Biochemist: The target is a peptidase inhibitor family I36 protein from Streptomyces, possibly one domain of it.
Target sequence: MSMSTVLRKAGALAVAITAAITLGTSQAQATTAAGTVHGCPSGAFCIYPENAEWNNDVPSHIYWEGMYNLVDQYGHHYLLNNQTDGWVVDICRKYNGVDCPWYMVQGASWSLDLTEINSVVLRPRW
Starting design, a 64-residue minibinder: SLSEVEQYMEAFEELAEQGKLSDSQIEDFQRIVDMYEDALDEDSPFDVSEDQILVQFQALAASL

Here is the predicted structure of the unmutated complex.
């Protein structure tokens, strides 16, 4: 797995790994929580409820690598690809990862009408 | 002047003509262009913003 040098720090250069230590210098006190974005854990792809934007930073679905059929997802949802190592998400019209004209690179955040979207595939870019 | 997305498109077209893109990078480039065209198409369900298309191109550029 490799990340491009240009993309490895998209916004992340401003995110300090302020290492967590209880003794005076708290490493868990990064000014932007390293890895977690809008409540989506590092390494995950997240979908948020219909018409709820980031839903107070609470995803409705959290996905880890693999293919997932979507059920009863209608209208516009926020999507966040917070995966690591350059992993992407294919956005597929049919079930089972079939007919995937669109894909989200690492770090992408979309508002997308999911009515005609029936599966997603979390995969390495290569 | 060209928009930032269009500047990326011209740059990648030049790289492809020079043989500097792998087969998978060419495929990704074509997919991103198709996504941009879908985003402009009022009949397409794909309606992400131009800023998000730019993110796609930036990620591809980073893979060079």
């Amino acid at each position: 797995m490799s990340m491009s040098t240009v993309l490895r720090k998209a916004g992340a250069l401003a995110v300090a790994i302020t290492a967590a230590i209880t003794l005076g210098t708290s490493q868990a006190q990064a000014t932007t929580a390293a890895g977690t974005v809008h409540g989506c854990p590092s390494g995950a792809f997240c979908i948020y409820p219909e018409n709820a934007e980031w839903n107070n930073d609470v995803p409705s679905h959290i996905y880890w690598e693999g293919m997932y059929n979507l059920v009863d997802q209608y209208g516009h949802h926020y999507l966040l690809n917070n995966q690591t190592d350059g992993w992407v998400v294919d956005i597929c019209r049919k079930y089972n990862g079939v007919d995937c004209p669109w894909y989200m690179v690492q770090g992408a955040s979309w508002s997308l009408d999911l009515t005609e979207i029936n599966s997603v595939v979390l995969r390495p870019r290569w | 002047s060209l928009s930032e997305v269009e500047q990326y498109m011209e740059a990648f077209e030049e790289l492809a003509e020079q043989g500097k893109l792998s087969d998978s990078q060419i495929e990704d480039f074509q997919r991103i262009v198709d996504m941009y065209e879908d985003a402009l198409d009022e009949d397409s369900p794909f309606d992400v913003s131009e800023d998000q298309i730019l993110v796609q191109f930036q990620a591809l550029a980073a893979s060079l």
Every structure and binding outcome we discuss is a model's prediction, not a laboratory measurement. The starting design is the first incumbent. Take Q52A: Gln52, in the binder's helix 3, hydrogen-bonds through its side chain to the backbone of the target's Ser109 and lies against Ser109 and Trp110. What does the change do?

Structural biologist: The predicted effect is strongly negative, so the incumbent stays. The model finds no dependable placement for Ala52. Alanine is smaller and cannot make a side-chain hydrogen bond, which probably contributes to the loss.

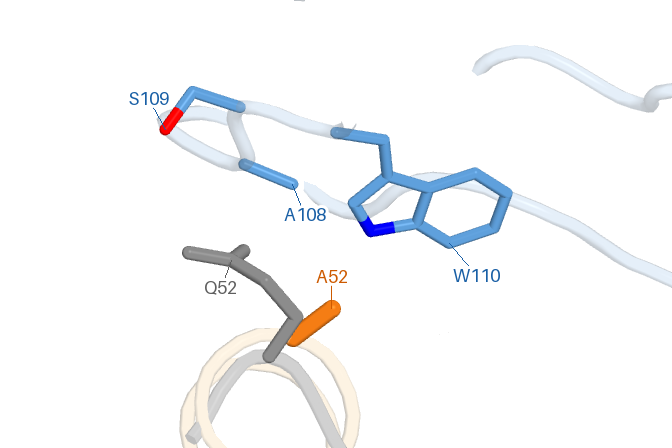
Q52A laid onto the earlier design's pose, with the old side chain in gray, the new one in orange and the target's Ala108, Ser109 and Trp110 in blue. Each close-up shows one of several predicted models, with close polar atoms joined by dashes; a bond that most other predictions lack is treated as absent in the text.

Biochemist: Next, M35K. Met35 sits in helix 2 of the binder, against the target's Trp102, Tyr103 and Trp110. How does lysine fare there?

Structural biologist: This mutant underperforms the incumbent in silico by a wide margin, and the starting design is kept. Again no reliable pose emerges, so there are no new contacts to read. The likely problem is a positive charge placed where an uncharged side chain had met three aromatic residues.

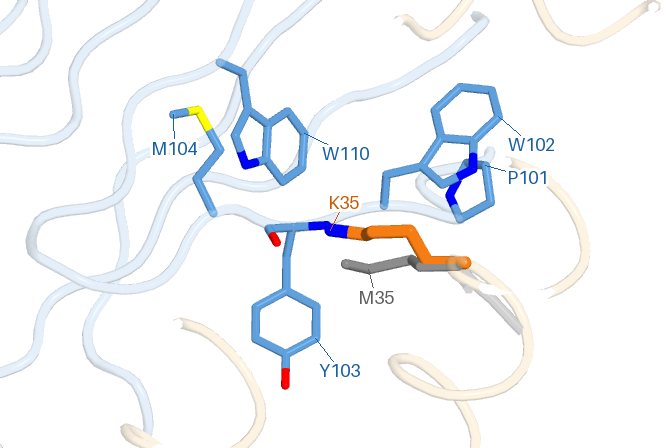
M35K laid onto the earlier design's pose, with the target's Pro101, Trp102, Tyr103, Met104 and Trp110.

Biochemist: V48Y is in the loop between helices 2 and 3. There, Val48 of the binder rests on the target's Trp110. What happens with tyrosine?

Structural biologist: A large negative effect is predicted, and the incumbent holds. The model cannot place Tyr48 with confidence. Tyrosine is much bulkier than valine, so a lack of room is a reasonable inference, though not one the contacts can confirm.

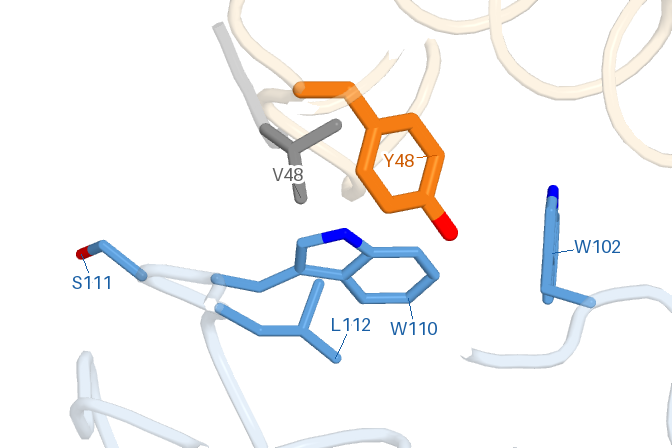
V48Y, with the target's Trp102, Trp110, Ser111 and Leu112.

Biochemist: Now a double mutant, D38K + A62G. Asp38, in helix 2, hydrogen-bonds to the target's Trp102; Ala62, in helix 3, has no steady target contact. What is the outcome?

Structural biologist: It falls far behind the incumbent in silico, so neither change is carried forward. Lys38 keeps only a marginal contact with Trp102, Gly62 still makes none, the pose shifts, and the binder's Pro45 comes off Trp102. Loss of the Asp38 hydrogen bond may matter, but the two changes cannot be separated.

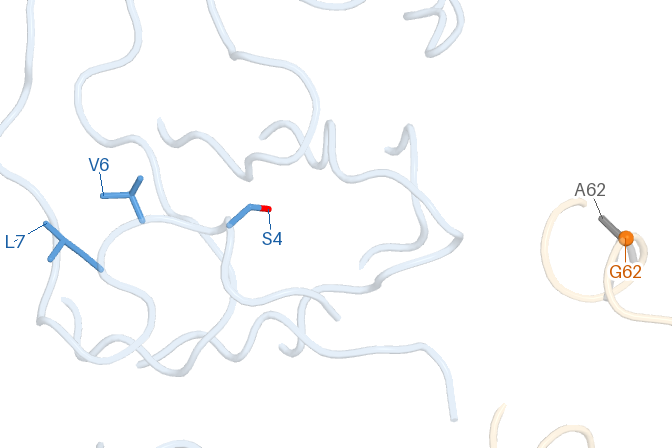
The A62G site, with the target's Ser4, Val6 and Leu7.

Biochemist: Back to position 35 with M35L, which keeps the side chain nonpolar. Met35 still touches the target's Trp102, Tyr103 and Trp110. Does leucine substitute for it?

Structural biologist: The predicted effect is strongly negative here too, and the incumbent remains. Leu35 keeps both tryptophans but loses Tyr103. In the shifted pose, Pro45 trades Trp102 for the target's Asp113, and Asp47 loses its hydrogen bond to the target's His76. Leucine is shorter than methionine, which may explain the lost reach.

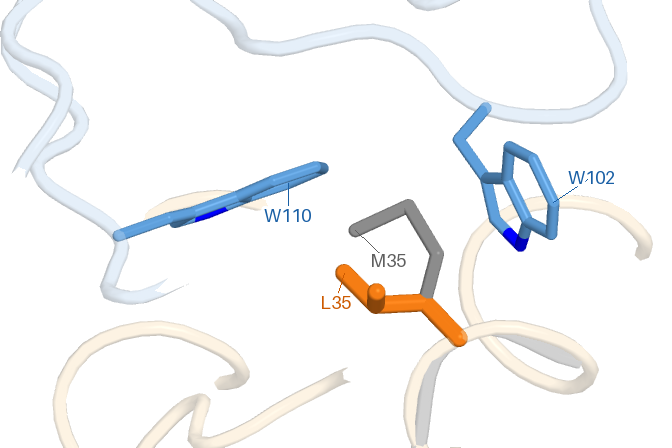
M35L in its new pose with the old binder laid over it, and the target's Trp102 and Trp110.

Biochemist: S24K is also in helix 2. Ser24 of the binder has no steady contact with the target. What does lysine do?

Structural biologist: This mutant outperforms the incumbent in silico and replaces it. Lys24 now lies against the target's Trp126. Its longer side chain probably reaches an aromatic surface that serine cannot.

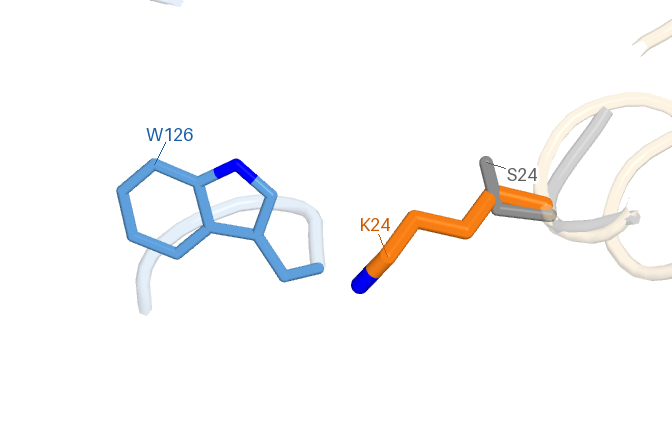
S24K in its new pose with the old binder laid over it, and the target's Trp126.

Biochemist: With Lys24 in place, consider E10I in helix 1. Glu10 of the binder makes only faint contact with the target's Leu7 and Arg8. What follows?

Structural biologist: The mutant underperforms by a large margin, so Glu10 stays. Ile10 does settle against the target's Ala10, but the whole pose shifts. The listed contacts don't explain so large a drop.

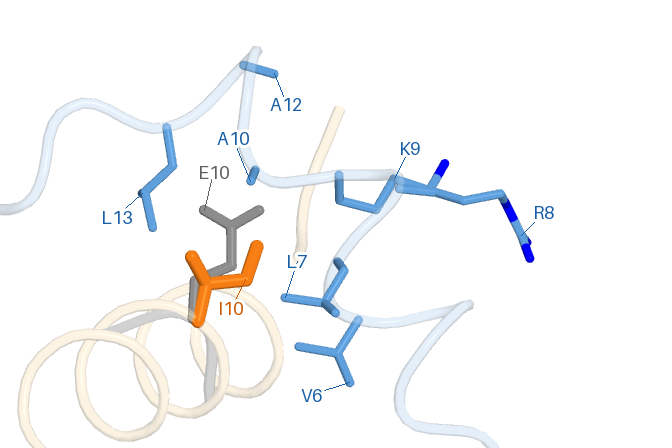
E10I, with the target's Val6, Leu7, Arg8, Lys9, Ala10, Ala12 and Leu13.

Biochemist: Y8W + D47L pairs helix 1 with the loop. The binder's Tyr8 grazes the target's Ala16, while Asp47 hydrogen-bonds to His76 and lies against it. How does the pair fare?

Structural biologist: A strongly negative effect is predicted, and the incumbent is unchanged. Neither new side chain gets a trustworthy placement. Leucine cannot replace the hydrogen bond from Asp47, a plausible cost, but the pair doesn't show which change does the damage.

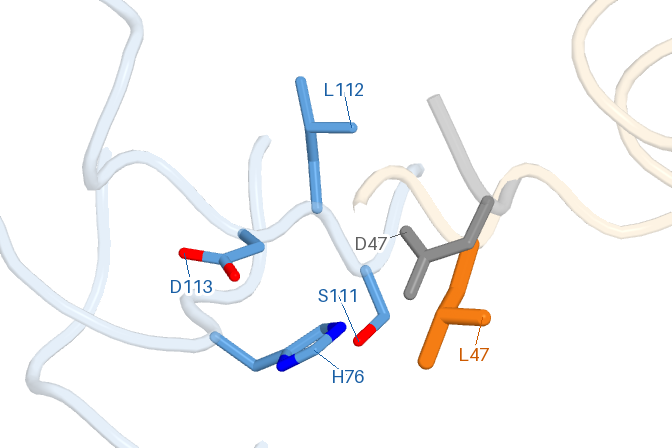
The D47L site laid onto the earlier design's pose, with the target's His76, Ser111, Leu112 and Asp113.

Biochemist: P45L is in the same loop. In the incumbent, Pro45 has only slight contact with the target's Trp102, Leu112 and Glu116. What does leucine do?

Structural biologist: It sits far below the incumbent in silico, and Pro45 is retained. The model offers no dependable pose. Contacts that slight don't account for the size of the loss; proline's rigidity may help shape the loop, but that is a guess.

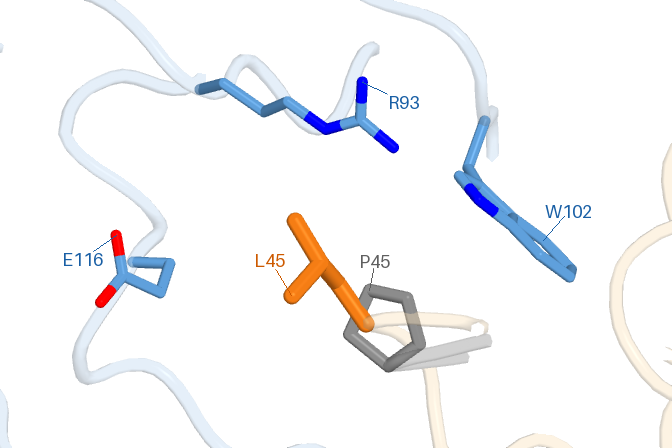
P45L, with the target's Arg93, Trp102 and Glu116.

Biochemist: V55L is in helix 3. Val55 of the binder just reaches the target's Val105 and Ala108. What does one more carbon bring?

Structural biologist: The predicted effect is positive, and V55L joins S24K in the new incumbent. Leu55 sits firmly against Val105 and Ala108, probably because the larger nonpolar side chain fills more of that space. The pose shifts as well: Met35 regains contact with Trp110, and Lys24 hydrogen-bonds to the backbone of the target's Arg125, though it also comes near the like-charged Arg123.

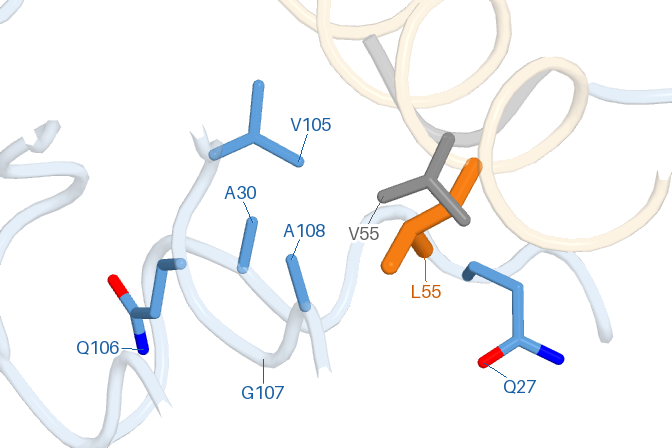
V55L, with the target's Gln27, Ala30, Val105, Gln106, Gly107 and Ala108.

Biochemist: E13A returns to helix 1, where Glu13 of the binder has no steady target contact. Does alanine alter anything?

Structural biologist: The predicted effect is essentially neutral, so the incumbent stays as it is. Ala13 gains contact with the target's Val6 and Leu7, and the binder's Glu10 with the target's Lys9. These extra contacts bring no clear predicted benefit.

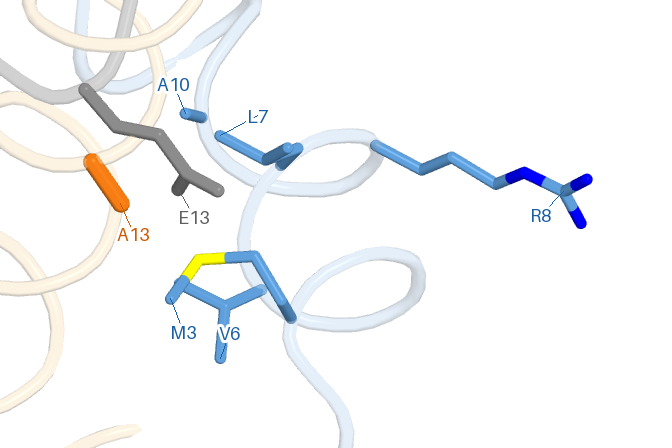
E13A, with the target's Met3, Val6, Leu7, Arg8 and Ala10.

Biochemist: L2H + P45K changes the binder's first loop and its second. Leu2 has no steady target contact; Pro45 now rests on the target's Trp102. What is predicted?

Structural biologist: The mutant underperforms the incumbent, and both changes are dropped. His2 still finds no steady contact. Lys45 forms a salt bridge with the target's Asp113 but gives up Trp102. Lys24 also moves away from Arg123 as the pose shifts. The new salt bridge evidently doesn't compensate, though the pair leaves the cause open.

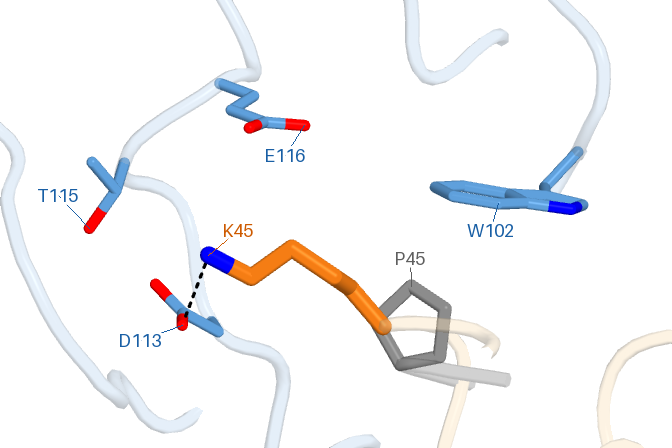
The P45K site, with the target's Trp102, Asp113, Thr115 and Glu116.

Biochemist: D28E + I32S makes two changes in helix 2. Asp28 of the binder forms a salt bridge with the target's Arg125, and Ile32 lies against Tyr103. What do they do together?

Structural biologist: Together they outperform the incumbent in silico and are carried forward. Glu28 keeps the salt bridge and adds contact with Arg125 and Trp126, which its longer side chain may allow. Ser32 scarcely meets Tyr103. Elsewhere, Gln25 and Ser63 reach Trp126, and the backbone of Ala59 hydrogen-bonds to Arg125, while Lys24 loses its hydrogen bond there. The credit can't be divided between the two changes.

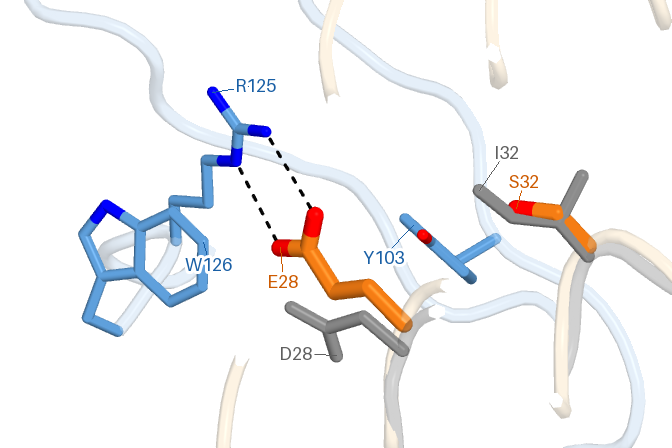
D28E + I32S, with the target's Tyr103, Arg125 and Trp126.

Biochemist: D38W + L55Y puts aromatics in helices 2 and 3. Asp38 hydrogen-bonds to the target's Trp102, and Leu55 lies against Val105 and Ala108. Is the larger surface useful?

Structural biologist: The predicted effect is negative, and the incumbent holds. Trp38 stacks up contact with Trp102 without the hydrogen bond. Tyr55 adds Gly107 and a hydrogen bond to the backbone of Gln106. Yet Gln25 and Glu28 lose Trp126, and Gln56 loses its hydrogen bond to the backbone of Tyr103. The local gains may cost more than they return, but neither change is isolated.

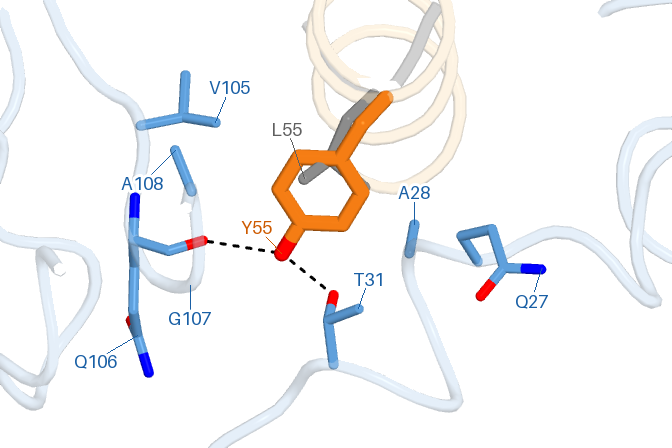
The L55Y site in its new pose with the old binder laid over it, and the target's Gln27, Ala28, Thr31, Val105, Gln106, Gly107 and Ala108.

Biochemist: R31Q + A59L again spans helices 2 and 3. The binder's Arg31 has a salt bridge with the target's Asp90, a hydrogen bond to the backbone of Cys100 and contact with Tyr103, but sits near the like-charged Arg123. Ala59 touches Val105, and its backbone hydrogen-bonds to Arg125. What happens?

Structural biologist: This mutant falls well short of the incumbent in silico, so both original residues stay. Gln31 keeps only Tyr103, and Leu59 only Val105. Gln56 also loses its hydrogen bonds to the backbone of Tyr103 and Val105. Uncharged glutamine cannot form the salt bridge to Asp90, a likely part of the loss, but Leu59 may contribute too.

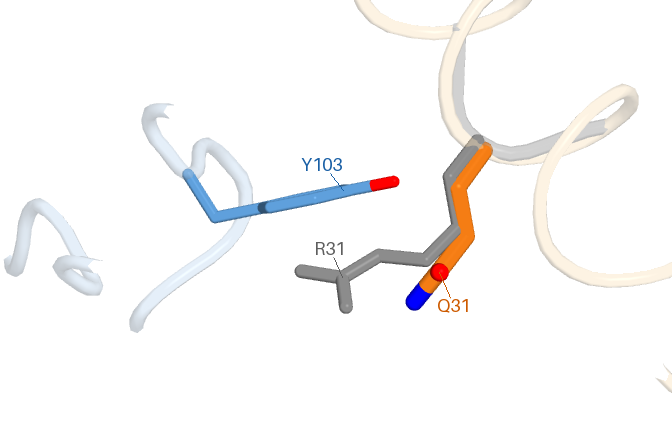
The R31Q site in its new pose with the old binder laid over it, and the target's Tyr103.

Biochemist: S63M is near the end of helix 3, where Ser63 of the binder touches the target's Trp126. What does methionine do?

Structural biologist: A large negative effect is predicted, and Ser63 stays. Met63 meets Arg125 instead of Trp126, and Gln25 loses Trp126 as well. Ser32, Pro45 and Gln52 gain contacts with Tyr103, Trp102 and Ala108, respectively, without rescuing the mutant. The bulkier side chain may disturb the contacts around Trp126.

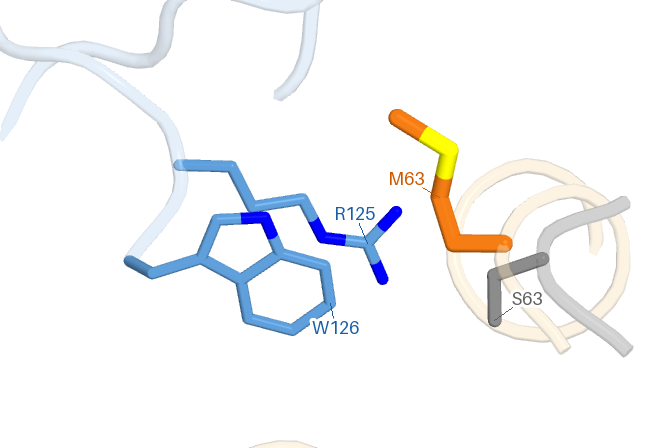
S63M, with the target's Arg125 and Trp126.

Biochemist: Q56V + A59R is in helix 3. Gln56 hydrogen-bonds to the backbone of the target's Tyr103 and Val105 and touches Val105; Ala59 has the contacts you described with Val105 and Arg125. What is the result?

Structural biologist: The mutant underperforms in silico, and the incumbent is kept. Val56 touches Tyr103 but cannot make side-chain hydrogen bonds. Arg59 keeps Val105 and gains a hydrogen bond to the backbone of Gln106, but the one to Arg125 is gone. Lost polar pairing is a plausible cause, with the shares of the two changes unresolved.

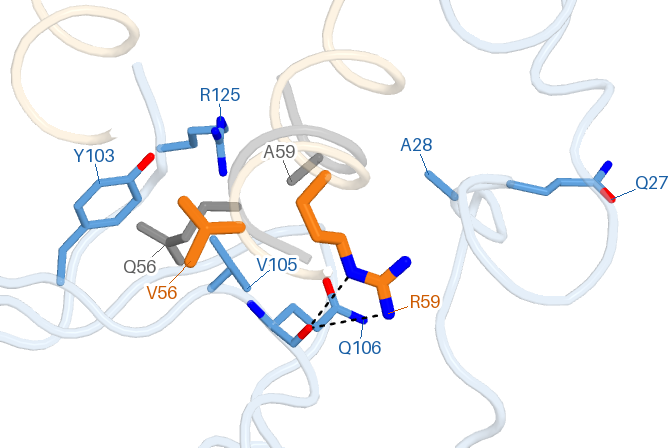
A59R and Q56V in the new pose with the old binder laid over it, and the target's Gln27, Ala28, Tyr103, Val105, Gln106 and Arg125.

Biochemist: Which design is best overall, then?

Structural biologist: The incumbent carrying S24K, V55L, D28E and I32S, which outperforms the starting design by a large margin in silico.
Final design: SLSEVEQYMEAFEELAEQGKLSDKQIEEFQRSVDMYEDALDEDSPFDVSEDQILLQFQALAASL

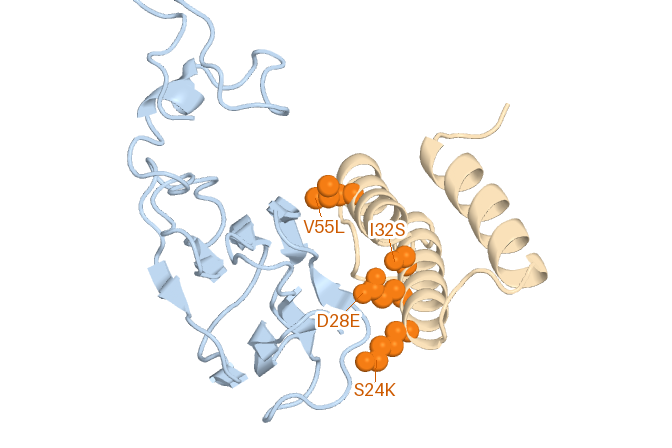
The whole final complex, with the target in pale blue, the binder in pale orange and the side chains that differ from the start as orange spheres.

Biochemist: What does this target want from a binder?

Structural biologist: The predictions favor a nonpolar center with polar anchors around it. Met35, Phe46 and Val48 cover the target's Trp102 and Trp110. Position 35 tolerates neither lysine nor leucine, and position 48 does not accept tyrosine; Phe46 is untested. Leu55 suits Val105 and Ala108 better than valine does, while tyrosine there appears only in a losing pair.

Gln52 should keep its side-chain hydrogen bond to Ser109. Gln56, Arg31, Asp38 and Asp47 also look worth keeping for their polar contacts, though each was changed only alongside another residue. Near Arg125 and Trp126, a long lysine at 24 helps, glutamate at 28 belongs to a winning pair, and small Ser63 is preferred to methionine. Ala59 is best left small, with the same caution about paired changes.

Pro45 is also worth keeping, although its contacts don't explain why. The broader warning is to avoid judging a change by its new contacts alone: E10I gains one and loses badly, while E13A gains some and stays level. What counts in these predictions is whether the rest of the interface survives.